# Substitutions in a minibinder against a YbjN domain-containing protein

The target is a YbjN domain-containing protein from Actinomycetota.

Target sequence: MSEIWAEADRGILARQIDEWLATYKENNSLCLEVGRDPDDDMHWFVRMKGEEKEFTTVWLTLGQRTLQYETYVMPAPEENAESLYEQALRRNNKLVGAAFSIGIEDALFLRGELLIASVSEPELDRVLGTLYATVERHFPVLIRIGFASRFAS

Starting binder, the first reference: KVEFSLESKTGKEAKKILRKAFKEKAKENGLPTGEKMFDDFLNYVYFFISDGKKEFESFDEAIDYALELLEKFVERLKRR

Modelled complex:
Amino acid sequence: MSEIWAEADRGILARQIDEWLATYKENNSLCLEVGRDPDDDMHWFVRMKGEEKEFTTVWLTLGQRTLQYETYVMPAPEENAESLYEQALRRNNKLVGAAFSIGIEDALFLRGELLIASVSEPELDRVLGTLYATVERHFPVLIRIGFASRFAS
Amino acid sequence: KVEFSLESKTGKEAKKILRKAFKEKAKENGLPTGEKMFDDFLNYVYFFISDGKKEFESFDEAIDYALELLEKFVERLKRR
């Protein structure tokens, strides 16, 4: 088999992701919206309603070798930044397939990736569930560190 | 009192207004205008409004506050 077929398989996989996300939305009452990024057809979003955080949007990017995923967790902390980022790093030790990282404007993101060969409907479902649950679990604690004064008053 | 929620009709109307403002402001400053950056901005806004349980006397007051947050968001992007 040739490398040319791997590139065609990316196009097929992208259309499969469309179908899997549509099914995910249909079967998950917390999922508010799914779709492709109108600005880049190898990007998708999945927006979910949260209890601890108002919403969690997962962005998916299909690259040459991986499906990358990320979600915005919280803005850059107003206070206790050293403690906030230390806690995020320590929590990374207990995460599987994802890690907290600093992104645009020093906001905290949760990111990970799958090898393309590992991408399947069950794996995508697992990734979405893991990111959602991880945000819901850690968000309330982390914001009380990085925005302590705001949530104390 | 106006509550800001993604699912409400008021929230959907606000999102439309904010998308237009975001794209204009980002373009004026030579910054990305795509939906991903807009979504990051929405996360920023909803954190301070909804997760922070901010309340407003009117829809216009809520929009004005969100537009102030847009200024801060764009300013922080330009720091790089």

Structures and outcomes are computed, not measured, with each effect drawn from comparing predicted interfaces.

## Variant 1: D39L, Y46A, R76S

Is this variant predicted to bind better or worse than the reference?

Result: Far worse; predicted binding drops. In the binder's second helix, Leu39 loses aspartate's salt bridge to target Arg47 and hydrogen bond to target Trp59. Binder Ala46 no longer reaches target Phe55, and binder Ser76 only grazes target Glu105. Any of these losses could contribute.

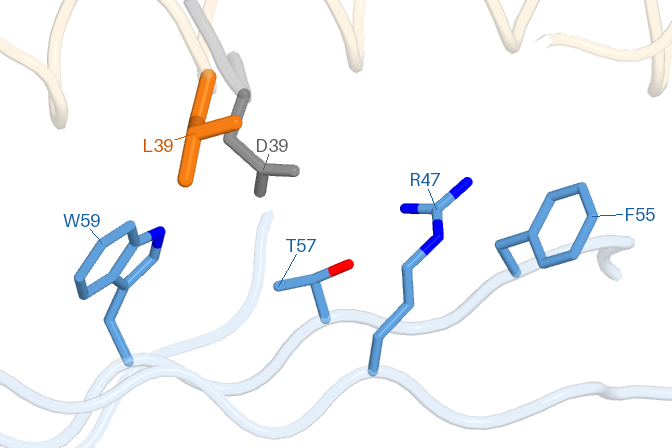
D39L beside target Arg47, Thr57 and Trp59, with the old side chain gray, the new one orange and target residues blue. Only one of the repeated predictions is pictured each time, with dashes for its possible hydrogen bonds; the text counts only contacts that most of the models share.

## Variant 2: L6I, Y44F

What is the expected affinity change?

Result: An increase is expected, and this becomes the reference. In a binder loop, Ile6 keeps contact with target Phe55 and trades target Arg47 for packing and a backbone hydrogen bond with target Glu54. Binder Phe44 rests on target Pro75 as tyrosine did, suggesting the hydroxyl is dispensable.

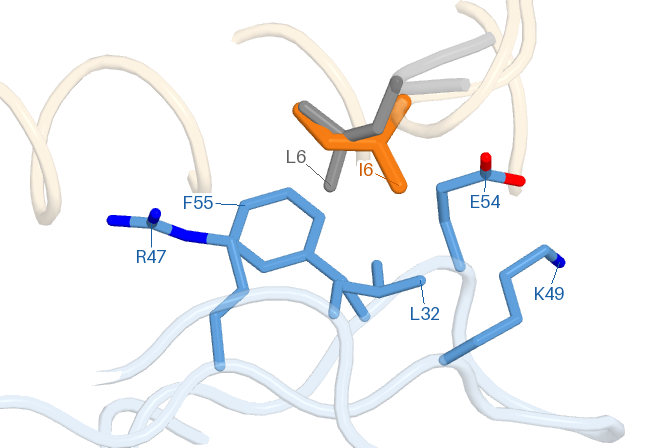
L6I among target Arg47, Glu54 and Phe55.

## Variant 3: D40E, F47Y, F48Y

Do these substitutions weaken or strengthen predicted binding?

Result: They weaken predicted binding greatly. Binder Glu40 brings its negative charge near target Glu70. Binder Tyr47 loses target Phe139 and Phe151, perhaps because a hydroxyl suits that oily patch poorly. Binder Tyr48 does gain a hydrogen bond to target Glu78.

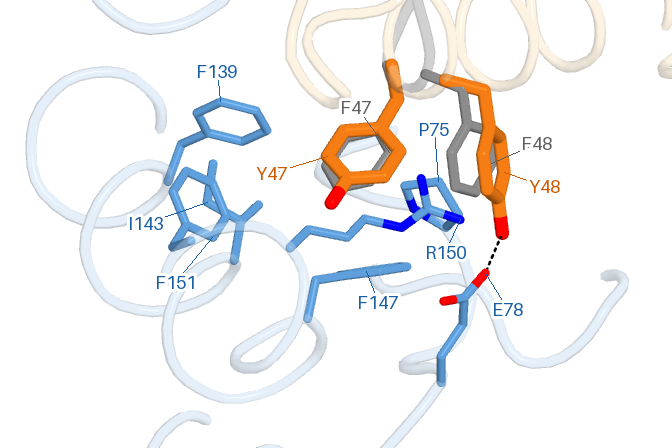
F47Y and F48Y with target Pro75, Glu78, Phe139 and Phe151.

## Variant 4: I6V, E35R, L42V, F47P

What verdict would you give these substitutions?

Result: Strongly unfavourable; modelled binding goes down. The binder docks differently, leaving its residues 6, 35 and 42 without stable contacts. Its residue 47 moves from the patch around target Phe139 to target Phe45, Arg47, Thr57 and Trp59. Proline removes an aromatic ring and may also distort the second helix.

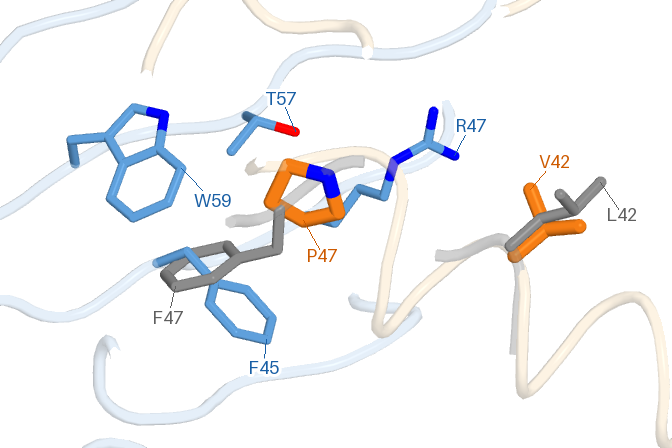
F47P and L42V near target Phe45, Arg47, Thr57 and Trp59, with the old binder laid onto the new pose.

## Variant 5: E7D, D40Y, F73Y

How does this variant stack up against the reference?

Result: Ahead in predicted binding, so it becomes the reference. Binder Tyr40 keeps target Tyr72, exchanges target Ile104 for Trp59 and Phe109, and hydrogen bonds to target Glu70. A neutral ring plausibly suits this aromatic, acidic site better than a carboxylate. Binder Asp7 adds a salt bridge to target Lys49, while binder residue 73 still touches target Glu105.

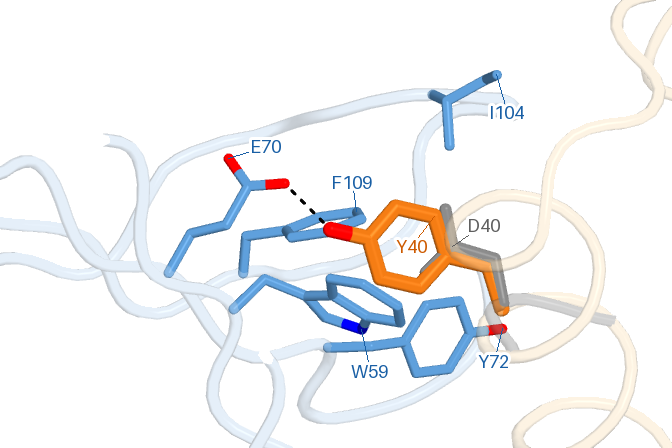
D40Y among target Trp59, Glu70, Tyr72 and Phe109.

## Variant 6: S5H, D39Y

If you ordered this variant, would you expect better or worse binding?

Result: Far worse; expected binding falls. Binder Tyr39 still touches target Trp59 but gives up the salt bridge to target Arg47 and hydrogen bonds to target Thr57 and Trp59. Binder residue 5 hardly meets the target in either form, making D39Y the likelier cause.

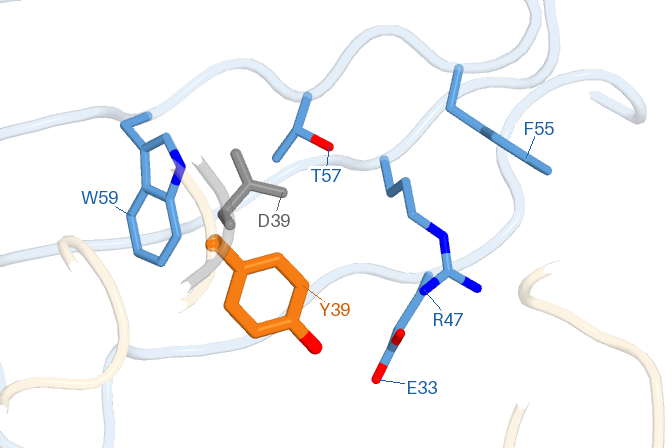
D39Y beside target Arg47, Thr57 and Trp59.

## Variant 7: Y40F, N43F

What change in affinity would you expect?

Result: A large predicted decrease. Binder Phe40 loses the hydrogen bond to target Glu70. Binder Phe43 adds contact with target Phe139 but cannot hydrogen bond to target Lys53 as asparagine did. Extra packing apparently fails to make up for a small polar side chain there, though the two effects are not separated.

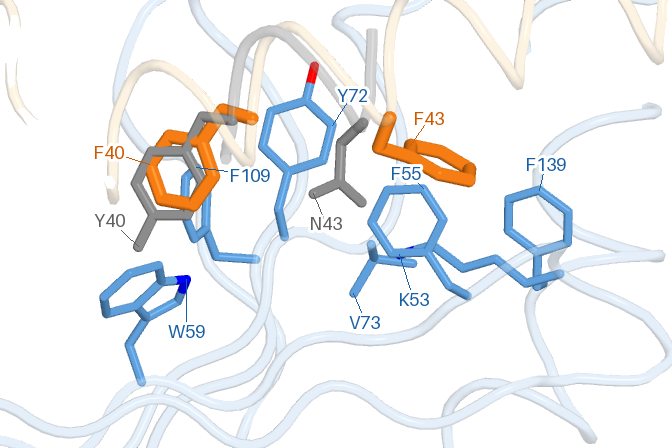
Y40F and N43F with target Lys53, Tyr72, Phe109 and Phe139.

## Variant 8: K15E, F48Y, D51I, G52N

Does this combination weaken or strengthen modelled binding?

Result: It strengthens modelled binding and becomes the reference. In the binder's first helix, Glu15 gives up a salt bridge to target Glu33 but pairs with target Arg47, formerly a like-charged neighbour. Binder Ile51 leaves target Lys53, Glu54 and Phe139 for Phe147, Arg150 and Phe151, a largely oily surface that should suit it. Binder Tyr48 and Asn52 hydrogen bond to target Glu78 and Arg150, respectively. No single substitution can claim the gain.

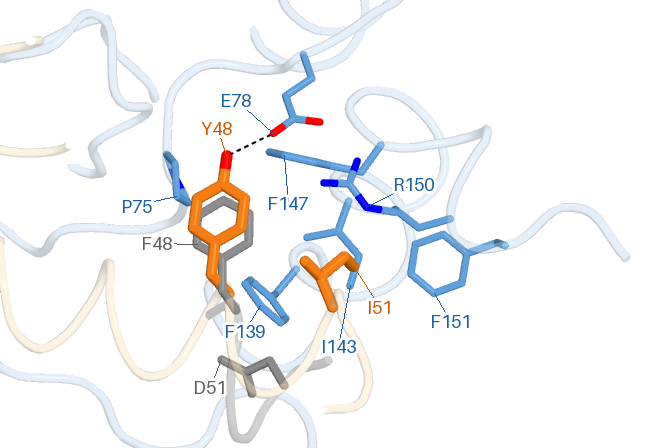
F48Y and D51I near target Glu78, Phe147, Arg150 and Phe151.

## Variant 9: I6E, D7E, Y46Q

What is your verdict on this set?

Result: Unfavourable; computed binding goes down. Binder Glu6 abandons target Glu54 and Phe55 and forms a salt bridge with target Arg47, while binder Glu15 and Asp39 lose theirs, possibly through competition. Binder Glu7 loses target Lys49, and binder Gln46 merely brushes target Phe55, where tyrosine packed.

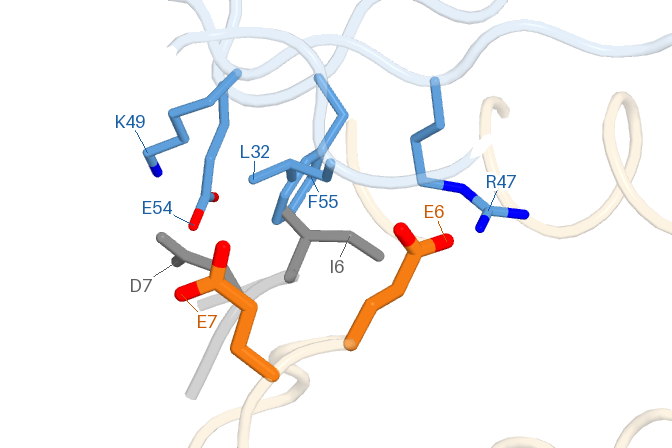
I6E and D7E among target Arg47, Lys49, Glu54 and Phe55.

## Variant 10: D7N, K36L, Y40F, R76Q

Where does this variant stand against the reference?

Result: Roughly level in predicted binding; the reference stays. Binder Leu36 and Phe40 lose their polar links to target Glu70 but still pack against target aromatics. Binder Asn7 swaps a salt bridge to target Lys49 for hydrogen bonds to target Glu33 and Arg47, which may compensate. Binder Gln76 remains peripheral. Binder Asp39 loses its salt bridge, so that bond alone seems not to explain its value.

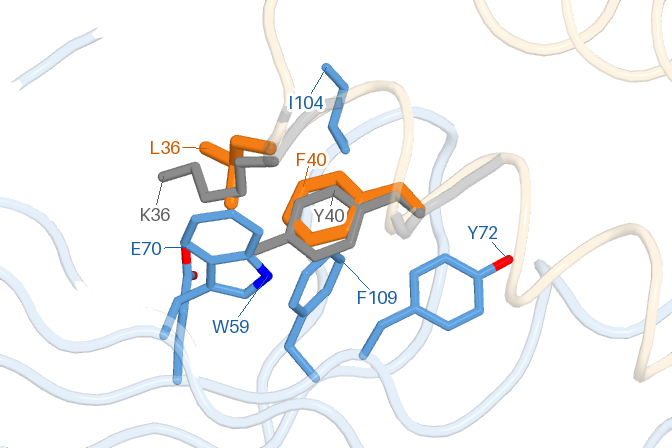
Y40F and K36L with target Trp59, Glu70, Tyr72 and Ile104.

## Variant 11: E15Y, D39A, Y48W, L77P

Should this variant bind better or worse than the reference?

Result: Far worse; predicted binding drops. The binder shifts, and its Tyr15 and Ala39 lose both salt bridges to target Arg47. Ala39 also forfeits its hydrogen bonds, as do binder Trp48 with target Glu78 and binder Pro77 with target Glu105. Proline may disturb the third helix too.

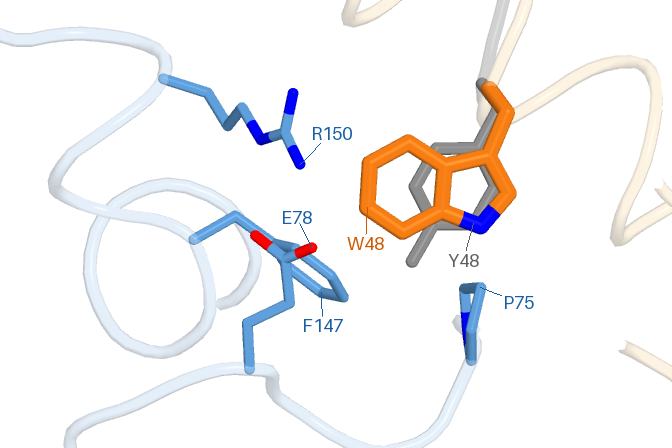
Y48W beside target Pro75, Glu78, Phe147 and Arg150.

## Variant 12: I6Q, E15W, Y48H

How is affinity expected to change?

Result: A decrease is expected. Binder Gln6 leaves target Arg47, Glu54 and Phe55 for Leu32 and Glu33. Binder Trp15 touches target Arg47 without a salt bridge, and binder His48 loses target Glu78 and Phe147. Lost hydrophobic packing at binder positions 6 and 48 is a plausible cause.

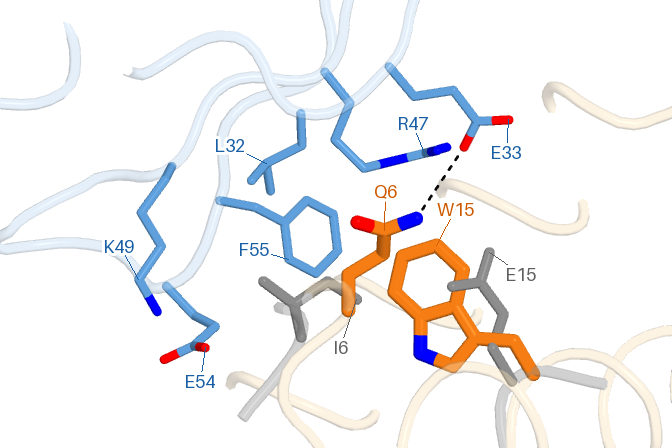
I6Q and E15W near target Leu32, Glu33, Arg47 and Phe55.

## Variant 13: E15M, D39I, L77N

Is computed binding weakened or strengthened?

Result: Computed binding weakens sharply. Binder Ile39 still lies against target Thr57 and Trp59 but cannot hydrogen bond to them, suggesting that filling the space is insufficient. Neither it nor binder Met15 can pair with target Arg47, and binder Asn77 loses target Ile104.

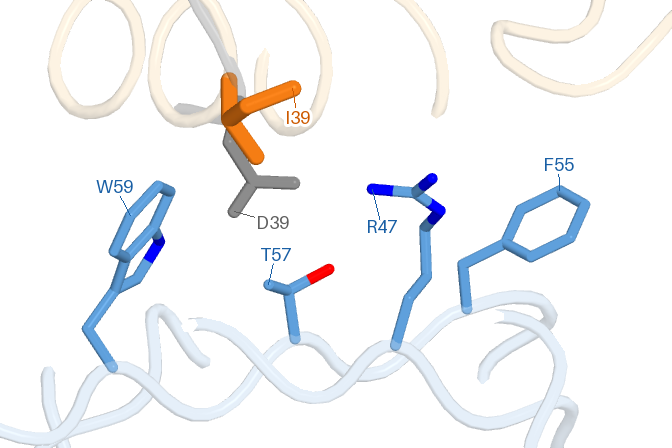
D39I beside target Arg47, Thr57 and Trp59.

## Variant 14: E15Y, E35R, Y40F

How would you judge these substitutions?

Result: Neutral; predicted binding is flat and the reference stays. Binder Tyr15 loses the salt bridge to target Arg47, while binder Arg35 gains one with target Glu33 and packs against target Phe45 and Trp59. Binder Phe40 is again tolerated without a bond to target Glu70, pointing to N43F as the likelier problem in variant 7.

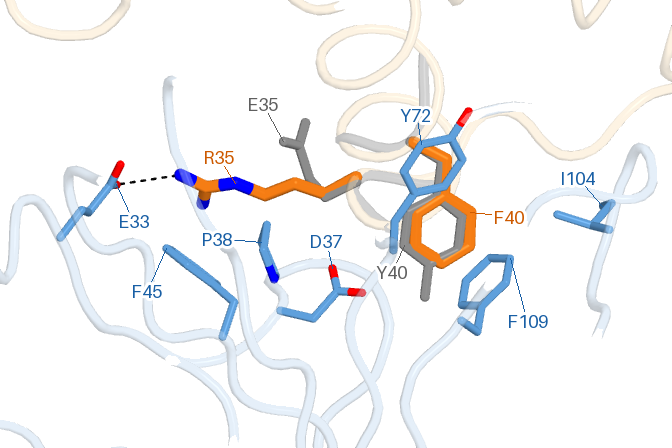
Y40F and E35R with target Glu33, Phe45, Tyr72 and Phe109.

## Variant 15: K9E, Y48F

How does this pair compare with the reference?

Result: Roughly level in modelled binding, so neither is kept. Binder residue 9 makes no lasting contact before or after. Binder Phe48 loses target Glu78 but keeps target Pro75 and Phe147, suggesting the ring matters more than the hydroxyl.

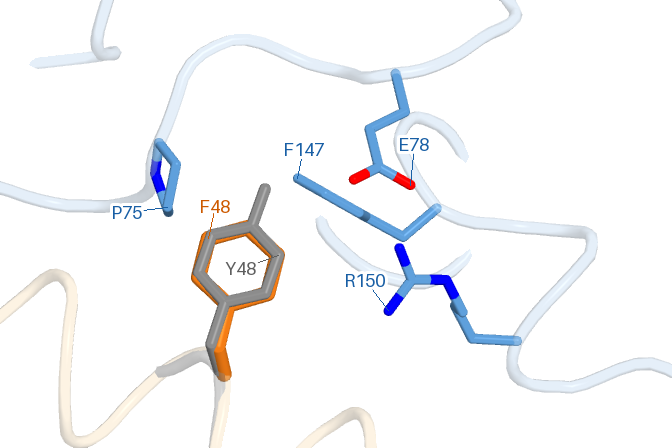
Y48F beside target Pro75, Glu78 and Phe147.

## Variant 16: K23Y, N43W, I51D

Before ordering this variant, would you predict better or worse binding?

Result: Far worse; predicted binding falls. Binder Trp43 touches more of the target and bonds to the backbone of target Val73, but loses the hydrogen bond to target Lys53. Binder Asp51 trades target Phe147 and Phe151 for a salt bridge with target Arg150. Binder residue 23 stays marginal. Bulk at 43 or lost packing at 51 may be responsible; the contacts alone do not explain so large a drop.

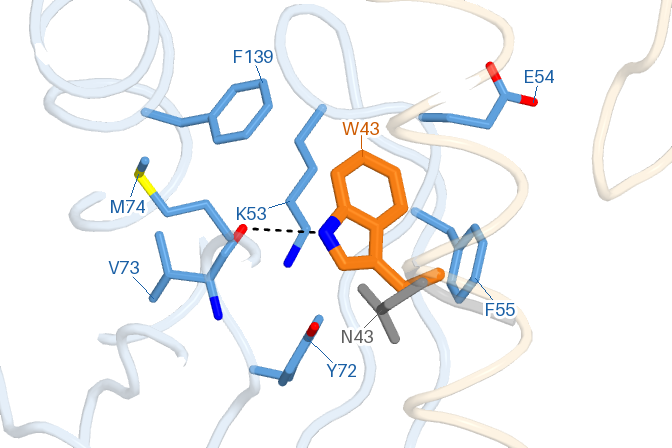
N43W among target Lys53, Phe55, Tyr72 and Val73.

## Variant 17: E15R, K23E

What affinity change is expected here?

Result: None to speak of is predicted, and the reference stays. Binder Arg15 turns the salt bridge with target Arg47 into a meeting of like charges, but pairs with target Glu33, perhaps offsetting the cost. Binder Glu23 loses only a glancing contact with target Asp39.

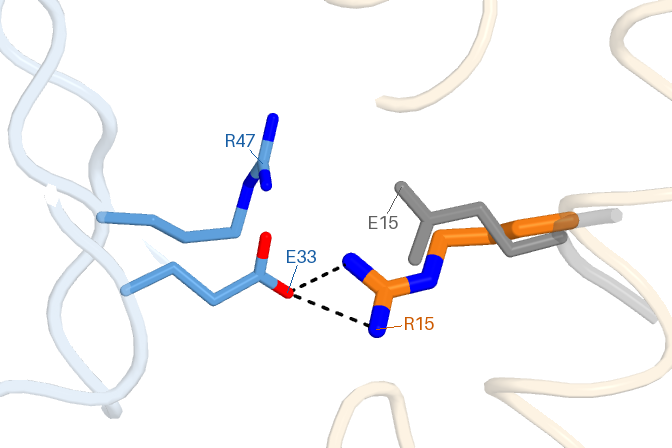
E15R with target Glu33 and Arg47.

## The final design

Variant 8 is the best overall, with a confidently modelled interface and far better predicted binding than the start. It carries L6I, E7D, K15E, D40Y, Y44F, F48Y, D51I, G52N and F73Y.

Final sequence: KVEFSIDSKTGKEAEKILRKAFKEKAKENGLPTGEKMFDYFLNFVYFYISINKKEFESFDEAIDYALELLEKYVERLKRR

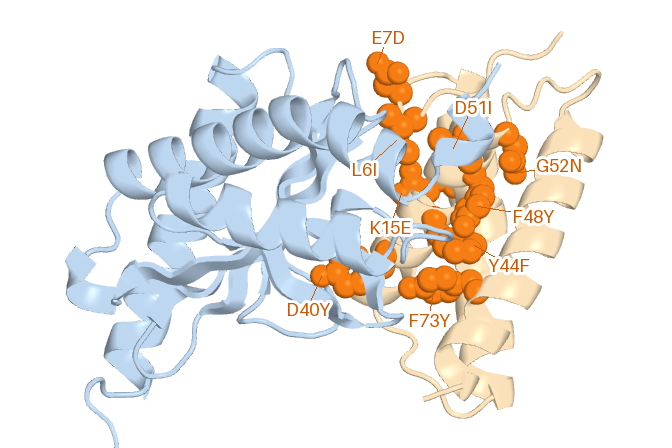
The final complex, with the target pale blue, the binder pale orange and side chains that differ from the start as orange spheres.

## What this target wants from a binder

The predictions favour an interface carried by the binder's second helix, although individual roles are inferred from grouped substitutions. They favour small polar side chains at two binder positions: Asp39, facing target Arg47, Thr57 and Trp59, and Asn43, facing target Lys53. They also favour binder Phe47 against target Phe139, Ile143 and Phe147. Every variant replacing one of these three fares far worse.

Around that core, tyrosine or phenylalanine suits binder positions 40 and 48, isoleucine suits 6 and 51, and binder Tyr46 and Leu77 appear worth keeping. Binder position 15 tolerates either charge. The predictions argue against hydrophobic replacements at binder 39, large rings at 43, polar side chains at 6, acids at 40 near target Glu70, and proline in the contacting helices.